# Side-chain changes in a minibinder against a Bacteroidota thioredoxin

The target was a thioredoxin from Bacteroidota, a member of a family of small redox proteins.

Target sequence: MKIITAYLLMLPALILSAGCNETSGKTKEKKSIVMELTKEEFIKRVYDYEKNPNDWKYAGDKPAIVDFHATWCAPCKMLAPTLEEVAQEFSDQIHVYKVDVDKQPELAAIFGVRSVPTLLWIPMEGKPSISQGALPKSQLESLVKSTLLKEE

Starting 80-residue binder: GEEDAEERAKRIAEEIMRELEKEVKKNASPREVIAAYERLYEQVIAENPDFNDEELERFWRLFMREFAKFLAELREEESQ

Predicted complex (target, then binder):
């Protein structure tokens, strides 16, 4: 899956919507919700495993979720809209990313991803934790609060 | 076909491992071998457009097991 393909699918919808109006205020700008990462963006935003191969060193400014997924993975497709909702709900407190395991096999291998979906839970302090399988929204929200935001 | 998804995935994974062995014997650098793993993975997907989701998943699992093992061995050598 390429980023360009995702833009092409969104562009027709945005054009149709925009064609309706000229009344909009600038405050209606949509935020990027869940970002697909390449190896280069992962190194920049999450962890430079080439520079720090033996020591976890998180690069981000907020706690994060990384969703390892594949286009052949039905549970991944079911999780995606739920994860979008969670990303929107916590948009000022966490980052949410995704990694296609067919396009980024090195990333999947380094993190020992052996099934999809696999979620990497990255706190600001300490090592990340991993969960396997799709989770319902309430469980995702609970894990965000307890493991990333450290709420009790 | 006559093969089930696991048998097909295993056969193709064994073919890929033989091709990767040839790359190692050419005195390829670690980065060149990593690139060969990724290139051959993409090639298998492109050459097997009839893979169903089960075949893709099973091939992916076998491929990733071998690739992760190679990367772990590479890290051990670099730390010596």
């Amino acid at each position: 899956m390429k980023i360009i393909t995702a833009y092409l699918l969104m562009l027709p919808a945005l054009i149709l919507s925009a064609g309706c109006n000229e009344t909009s205020g600038k405050t209606k700008e949509k935020k990027s919700i869940v970002m697909e990462l390449t190896k280069e963006e992962f190194i920049k935003r999450v962890y430079d495993y080439e520079k720090n191969p033996n020591d976890w060193k998180y690069a981000g400014d907020k706690p994060a979720i990384v969703d390892f997924h594949a286009t052949w993975c039905a549970p991944c497709k079911m999780l995606a809209p739920t994860l979008e909702e969670v990303a929107q709900e916590f948009s000022d407190q966490i980052h949410v990313y995704k990694v296609d395991v067919d396009k980024q096999p090195e990333l999947a291998a380094i993190f020992g991803v052996r099934s999809v979906p696999t979620l990497l839970w990255i706190p600001m302090e300490g090592k990340p934790s991993i969960s396997q399988g799709a989770l319902p929204k309430s469980q995702l929200e609970s894990l965000v609060k307890s493991t990333l935001l450290k709420e009790e | 076909g006559e093969e089930d998804a696991e048998e097909r995935a295993k056969r193709i994974a064994e073919e890929i491992m033989r091709e990767l062995e040839k790359e190692v014997k050419k005195n390829a650098s670690p980065r060149e071998v990593i690139a060969a793993y990724e290139r051959l993975y993409e090639q298998v997907i492109a050459e097997n457009p009839d893979f169903n989701d089960e075949e893709l998943e099973r091939f992916w699992r076998l491929f990733m097991r071998e690739f992760a093992k190679f990367l772990a061995e590479l890290r051990e050598e670099e730390s010596q």

The site comprised a helical patch of the target (P105, E106, A108, A109, I110), neighbouring loop residues (W72, V101, D102, V113 to S115), and the charged K39 and E50. The binder faced it with helices 2 and 3. All structures and outcomes here were computed, and none came from an assay.

## E42K + I45L

This candidate was predicted to bind better than the starting design. Neither helix 2 position had previously held a steady contact. Binder K42 now packed against target K103 and hydrogen-bonded to its backbone, while binder L45 rested on target D102. Removing an acid near D102 may also have helped. Both changes were carried forward.

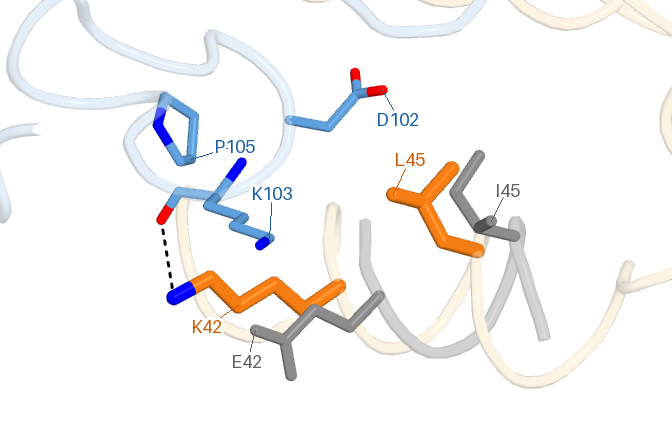
E42K + I45L beside target D102, K103 and P105, with old side chains gray, new ones orange and target residues blue. In every panel, a dashed line is a polar contact in that particular model; the text goes by what most predictions agree on, which may be fewer bonds.

## L56K

The modelled consequence of L56K was a loss in binding. Lysine, like leucine, lay against target W72 from helix 3, although binder E38 stopped packing on target E106. These contacts did little to explain the loss.

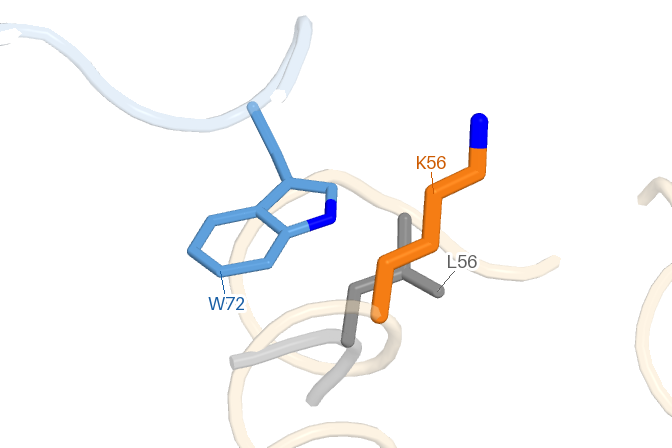
L56K beside target W72.

## D53M + W60K

Predictions placed this candidate far below the best design so far. No reliable pose emerged. Binder D53 had touched target W72, and binder W60 had spanned target W72, V101 and V113 to V116. A flexible, charged lysine probably could not replace that broad ring, though its effect was not isolated.

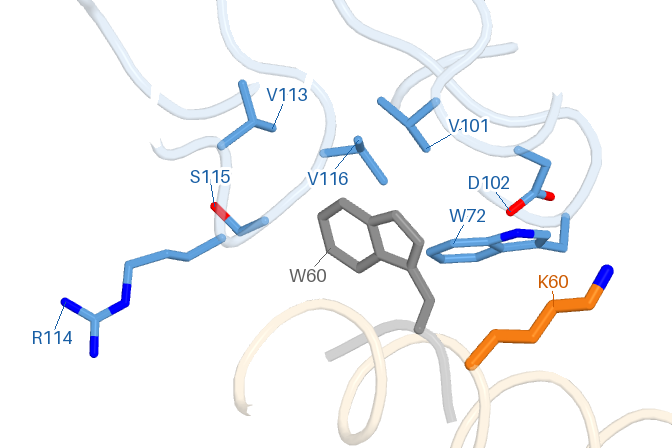
W60K with target W72, V101, D102 and V113 to V116.

## A68W + R75M

This pair likely made a much poorer binder. Both helix 3 positions had only grazed the target. Binder W68 now reached target L8, A109, G112 and R114, and binder M75 reached target T5. However, the pose shifted and binder E38 and K42 lost their hydrogen bonds to the target backbone, suggesting that the added bulk displaced useful contacts.

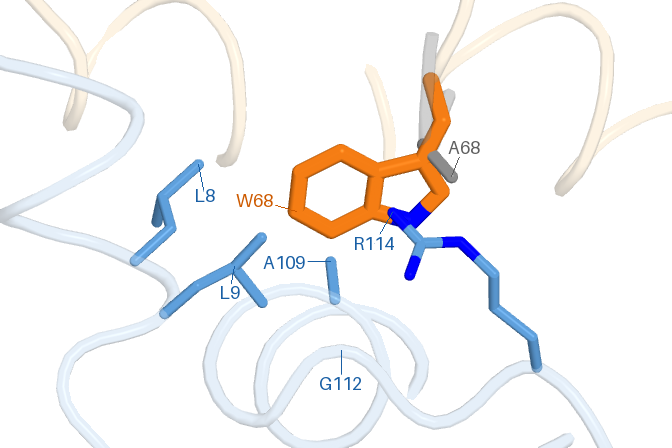
A68W near target L8, A109, G112 and R114, with the old binder overlaid on the new pose.

## E38A + L56K

This variant was expected to bind less strongly than the best design so far. In helix 2, alanine still packed on target P105 and E106 but lacked the glutamate's backbone hydrogen bond. Binder K56 stayed on target W72, while binder R61 and M64 lost contacts. Since L56K alone had been unfavorable, the loss could not be assigned to E38A.

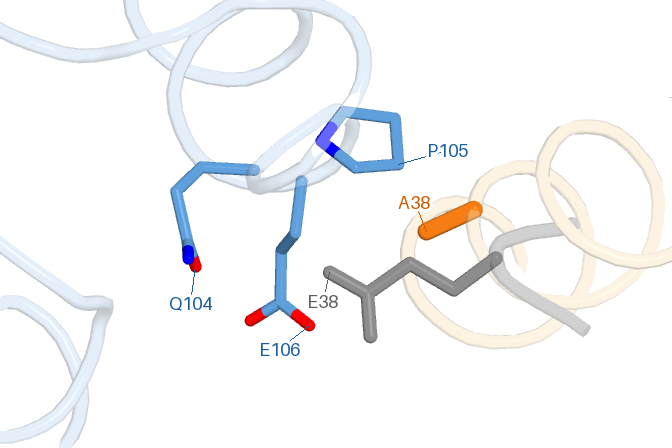
E38A beside target Q104, P105 and E106.

## I34L + F67L + E78I

With these changes, predicted affinity fell. Binder L34, in helix 2, added target I110 to its E106 contact, and binder position 78 remained uninvolved. Binder F67 had covered target P105, E106 and A109, whereas leucine only brushed A109, and the pose shifted. Reduced coverage of the target helix was a plausible cause.

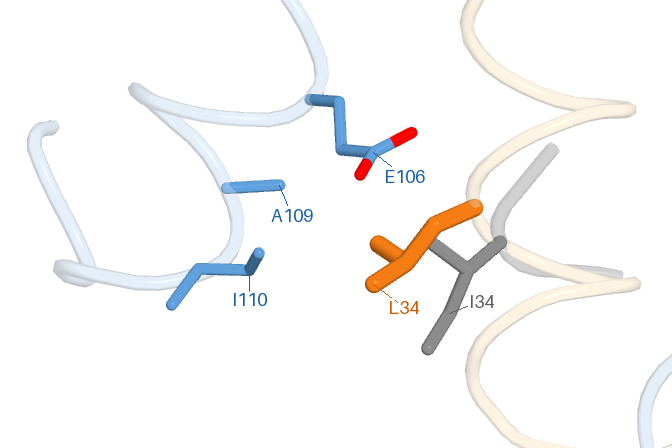
I34L near target E106, A109 and I110, with the old binder overlaid on the new pose.

## D53S + F67M

Relative to the best design so far, predicted binding was far worse. The complex could not be modelled with confidence. Serine shortened a binder side chain touching target W72, and methionine replaced the flat ring over target P105, E106 and A109. Either could have been responsible.

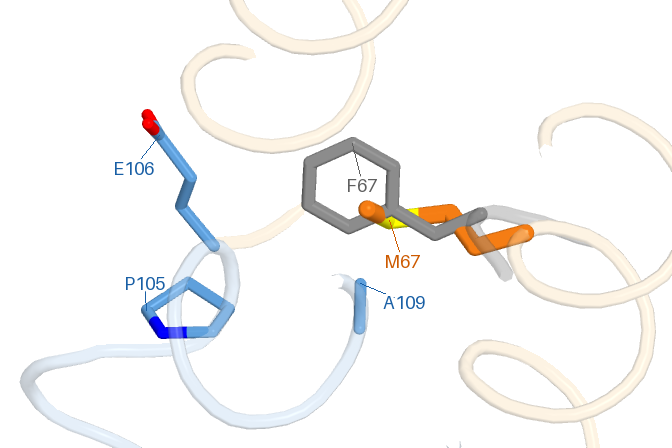
F67M with target P105, E106 and A109.

## A35K + L56K + W60Y

Together, these changes gave a computed gain in binding. Binder position 35, previously idle in helix 2, formed a salt bridge with target E106 despite lying near target K39. Binder Y60 retained most of the tryptophan's packing and added a hydrogen bond to the target V113 backbone, while binder K56 stayed on target W72.

The pose shifted, bringing binder I34 onto target A109 and I110 but costing binder E38 and K42 their backbone hydrogen bonds. The new polar contacts may have outweighed these losses. All three changes were kept, including L56K, which had been unfavorable alone.

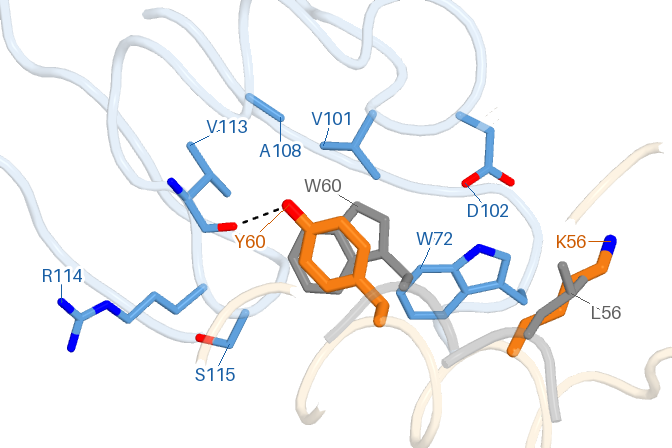
W60Y and L56K among target W72, V101, V113 and R114.

## I34L + E38K

Modelling ranked this candidate below the best design so far. Binder L34 kept only target I110 of the isoleucine's three partners, and binder K38 kept only target P105. Lysine might have been expected to suit the acidic target E106, but it formed no salt bridge, and the one from binder K35 disappeared. It was not kept.

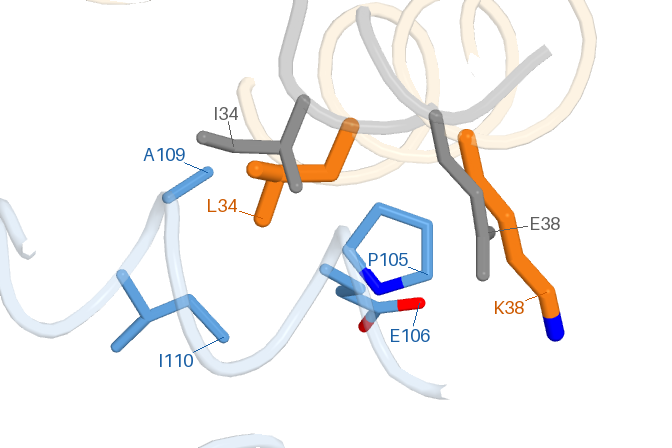
I34L + E38K beside target P105, E106, A109 and I110.

## E38A

Alone on this background, E38A likely gave a better binder. Alanine preserved packing on target P105 and E106 while removing a negative charge beside E106. Binder K42 regained its hydrogen bond to target K103, and binder M64 gained target A108 and V113. The glutamate had already lost its hydrogen bond, so trimming it probably relieved repulsion at little cost. The change was retained.

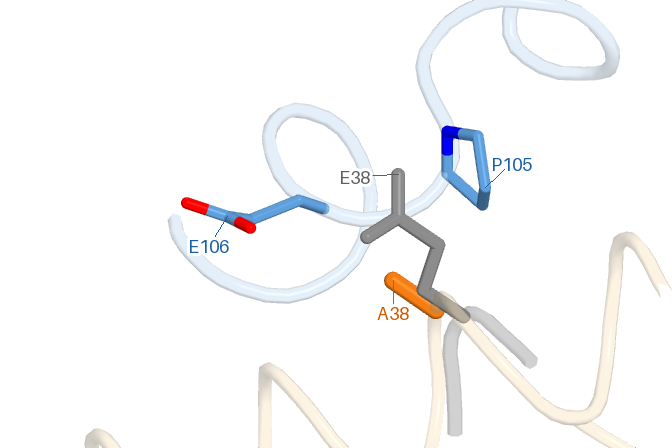
E38A beside target P105 and E106.

## K56F + Y60I + M64E

This variant was predicted to bind far less strongly. The binder adopted a different pose, with F56 moving from target W72 to R114. Binder I60 touched only target G112 and lacked the tyrosine's hydrogen bond. Binder M64 had packed on target A108, V113 and R114, whereas glutamate merely skimmed target I110 to G112. Losing a ring and placing charge against a largely nonpolar surface could both have contributed.

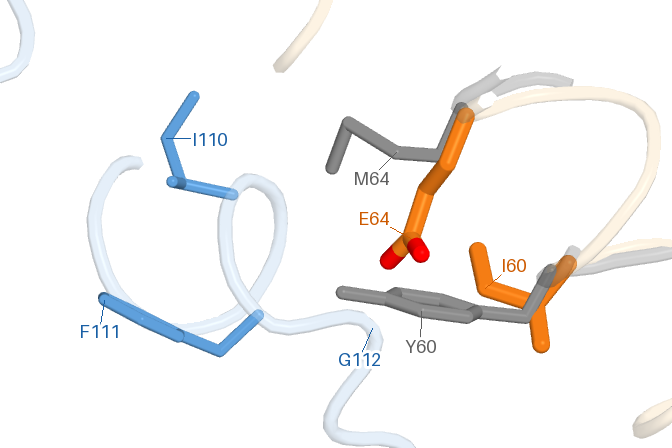
M64E and Y60I near target I110, F111 and G112, with the old binder overlaid on the new pose.

## I34F + A38K

With this pair, modelled affinity dropped sharply. Binder F34 kept the isoleucine's partners and added target Y7, and binder K38 still packed on target P105 and E106. The contacts offered no clear explanation, although two larger side chains may have crowded the target helix.

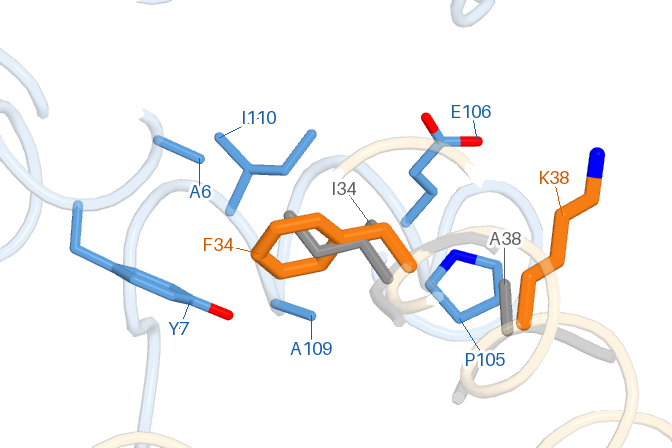
I34F + A38K near target Y7, P105, E106, A109 and I110, with the old binder overlaid on the new pose.

## Y41R + K42S

Predicted binding was far worse than for the best design so far. In helix 2, binder Y41 had hydrogen-bonded to target D102 and packed on D102 and P105. Arginine traded this for a salt bridge to D102 and a hydrogen bond to the target V101 backbone. Binder S42 lost the bond to target K103 and scarcely reached P105. The new polar contacts apparently did not compensate.

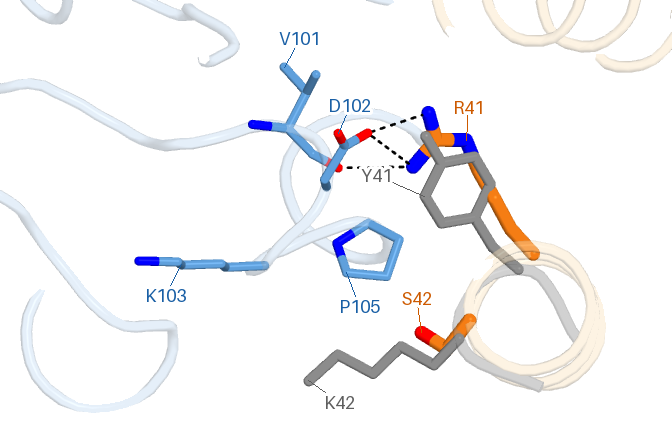
Y41R + K42S beside target V101, D102, K103 and P105.

## K26G + A68L

The computed effect on complex formation was a gain. Binder position 26, in a loop, made no steady contact before or after. Binder L68 reached target G112 and R114, where alanine had held no contact, while binder M64 released R114. Leucine may have filled this edge without the bulk of tryptophan, though a contribution from glycine was not excluded. Both changes were carried forward.

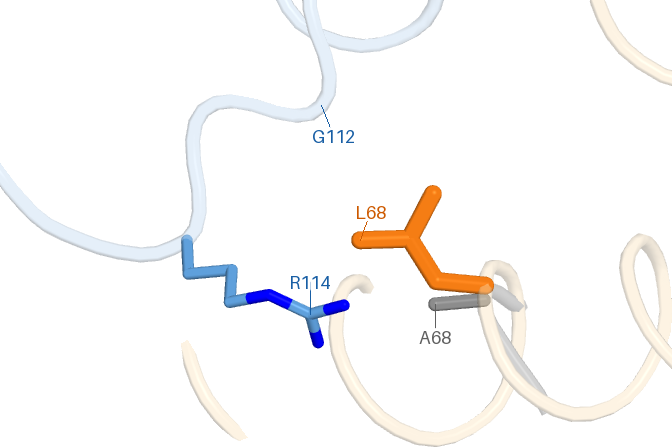
A68L beside target G112 and R114.

## I34P + Y41E

Predictions put this candidate far beneath the best design so far. No dependable pose was found. Proline, replacing the binder isoleucine on target A109 and I110, probably distorted helix 2. Glutamate removed the binder's tyrosine ring and would have set an acid beside target D102.

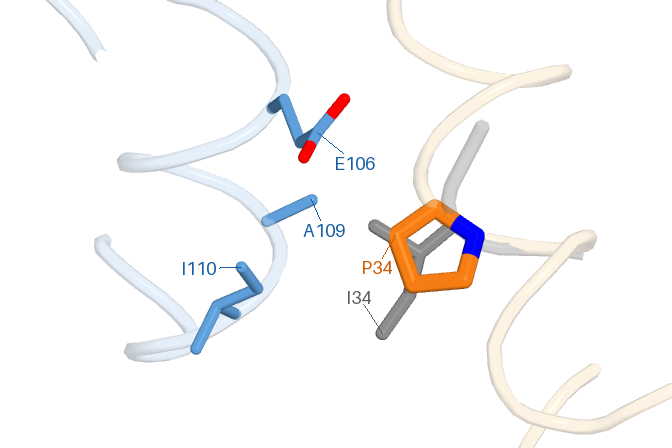
I34P near target E106, A109 and I110, with the variant overlaid on the earlier design's pose.

## Y37F + E47D + R75I

This candidate was likely on par with the best design so far. Binder F37, in helix 2, packed on target P105 and A109 as tyrosine had, suggesting that the hydroxyl mattered little. Binder position 47 remained uninvolved. Binder I75 gained target K2, T5 and A6, while binder M64 and F67 each lost a contact. The changes were not kept.

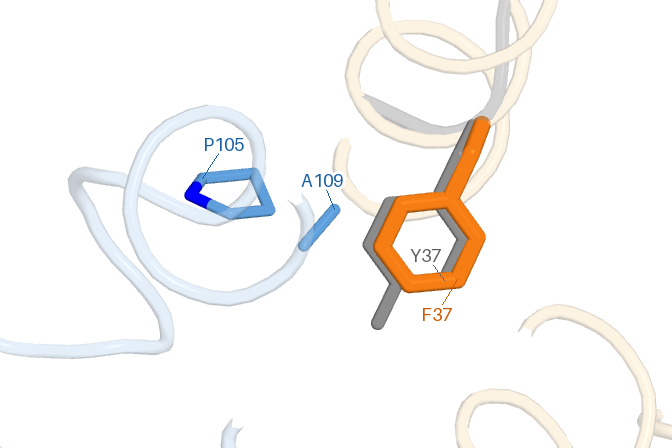
Y37F beside target P105 and A109, with the old binder overlaid on the new pose.

## I34M + A38I

This variant was expected to bind much less strongly. Binder M34 exchanged target I110 for E106, and binder I38 kept the alanine's partners. Binder K35 lost its salt bridges to target E50 and E106, perhaps because its altered neighbours displaced it.

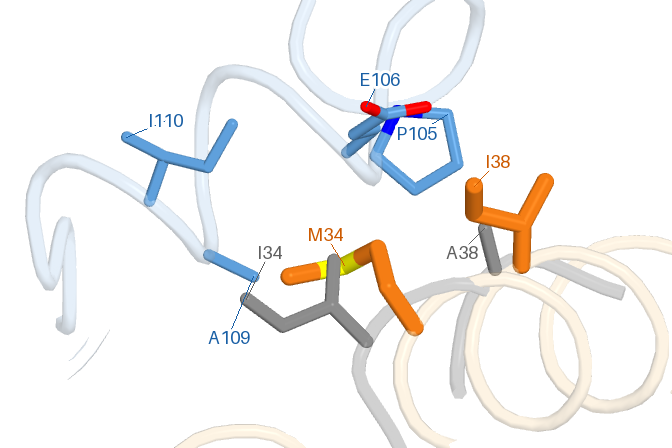
I34M + A38I near target P105, E106, A109 and I110, with the old binder overlaid on the new pose.

## Final design and what the predictions favor

The best design overall carried K26G + A35K + E38A + E42K + I45L + L56K + W60Y + A68L. It had a confidently modelled interface and was predicted to bind far better than the start.

Final sequence: GEEDAEERAKRIAEEIMRELEKEVKGNASPREVIKAYARLYKQVLAENPDFNDEEKERFYRLFMREFLKFLAELREEESQ

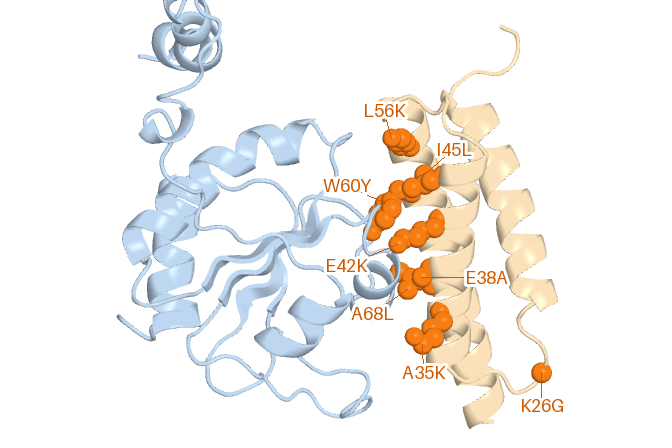
The final complex, with the target pale blue, the binder pale orange and side chains differing from the start as orange spheres.

On binder helix 2, the predictions favored I34, an aromatic residue at 37 and a small alanine at 38 against the target helix from P105 to I110. Around them, binder K35 paired with target E50 and E106, while binder Y41, K42 and L45 engaged target D102 and K103.

On binder helix 3, they favored an aromatic residue at 60 against target W72, V101 and V113, with tyrosine adding a backbone hydrogen bond. Binder D53, K56 and E57 flanked target W72, and the nonpolar M64, F67 and L68 covered target A108, A109 and G112 to R114.

The predictions argued against an acid near target E106, proline in helix 2, replacing binder I34, enlarging A38, charge at 64, tryptophan at 68, and removing the rings at 41, 60 or 67. Most of these preferences came from combined changes and remained inferences, and additional contacts alone did not ensure better predicted binding.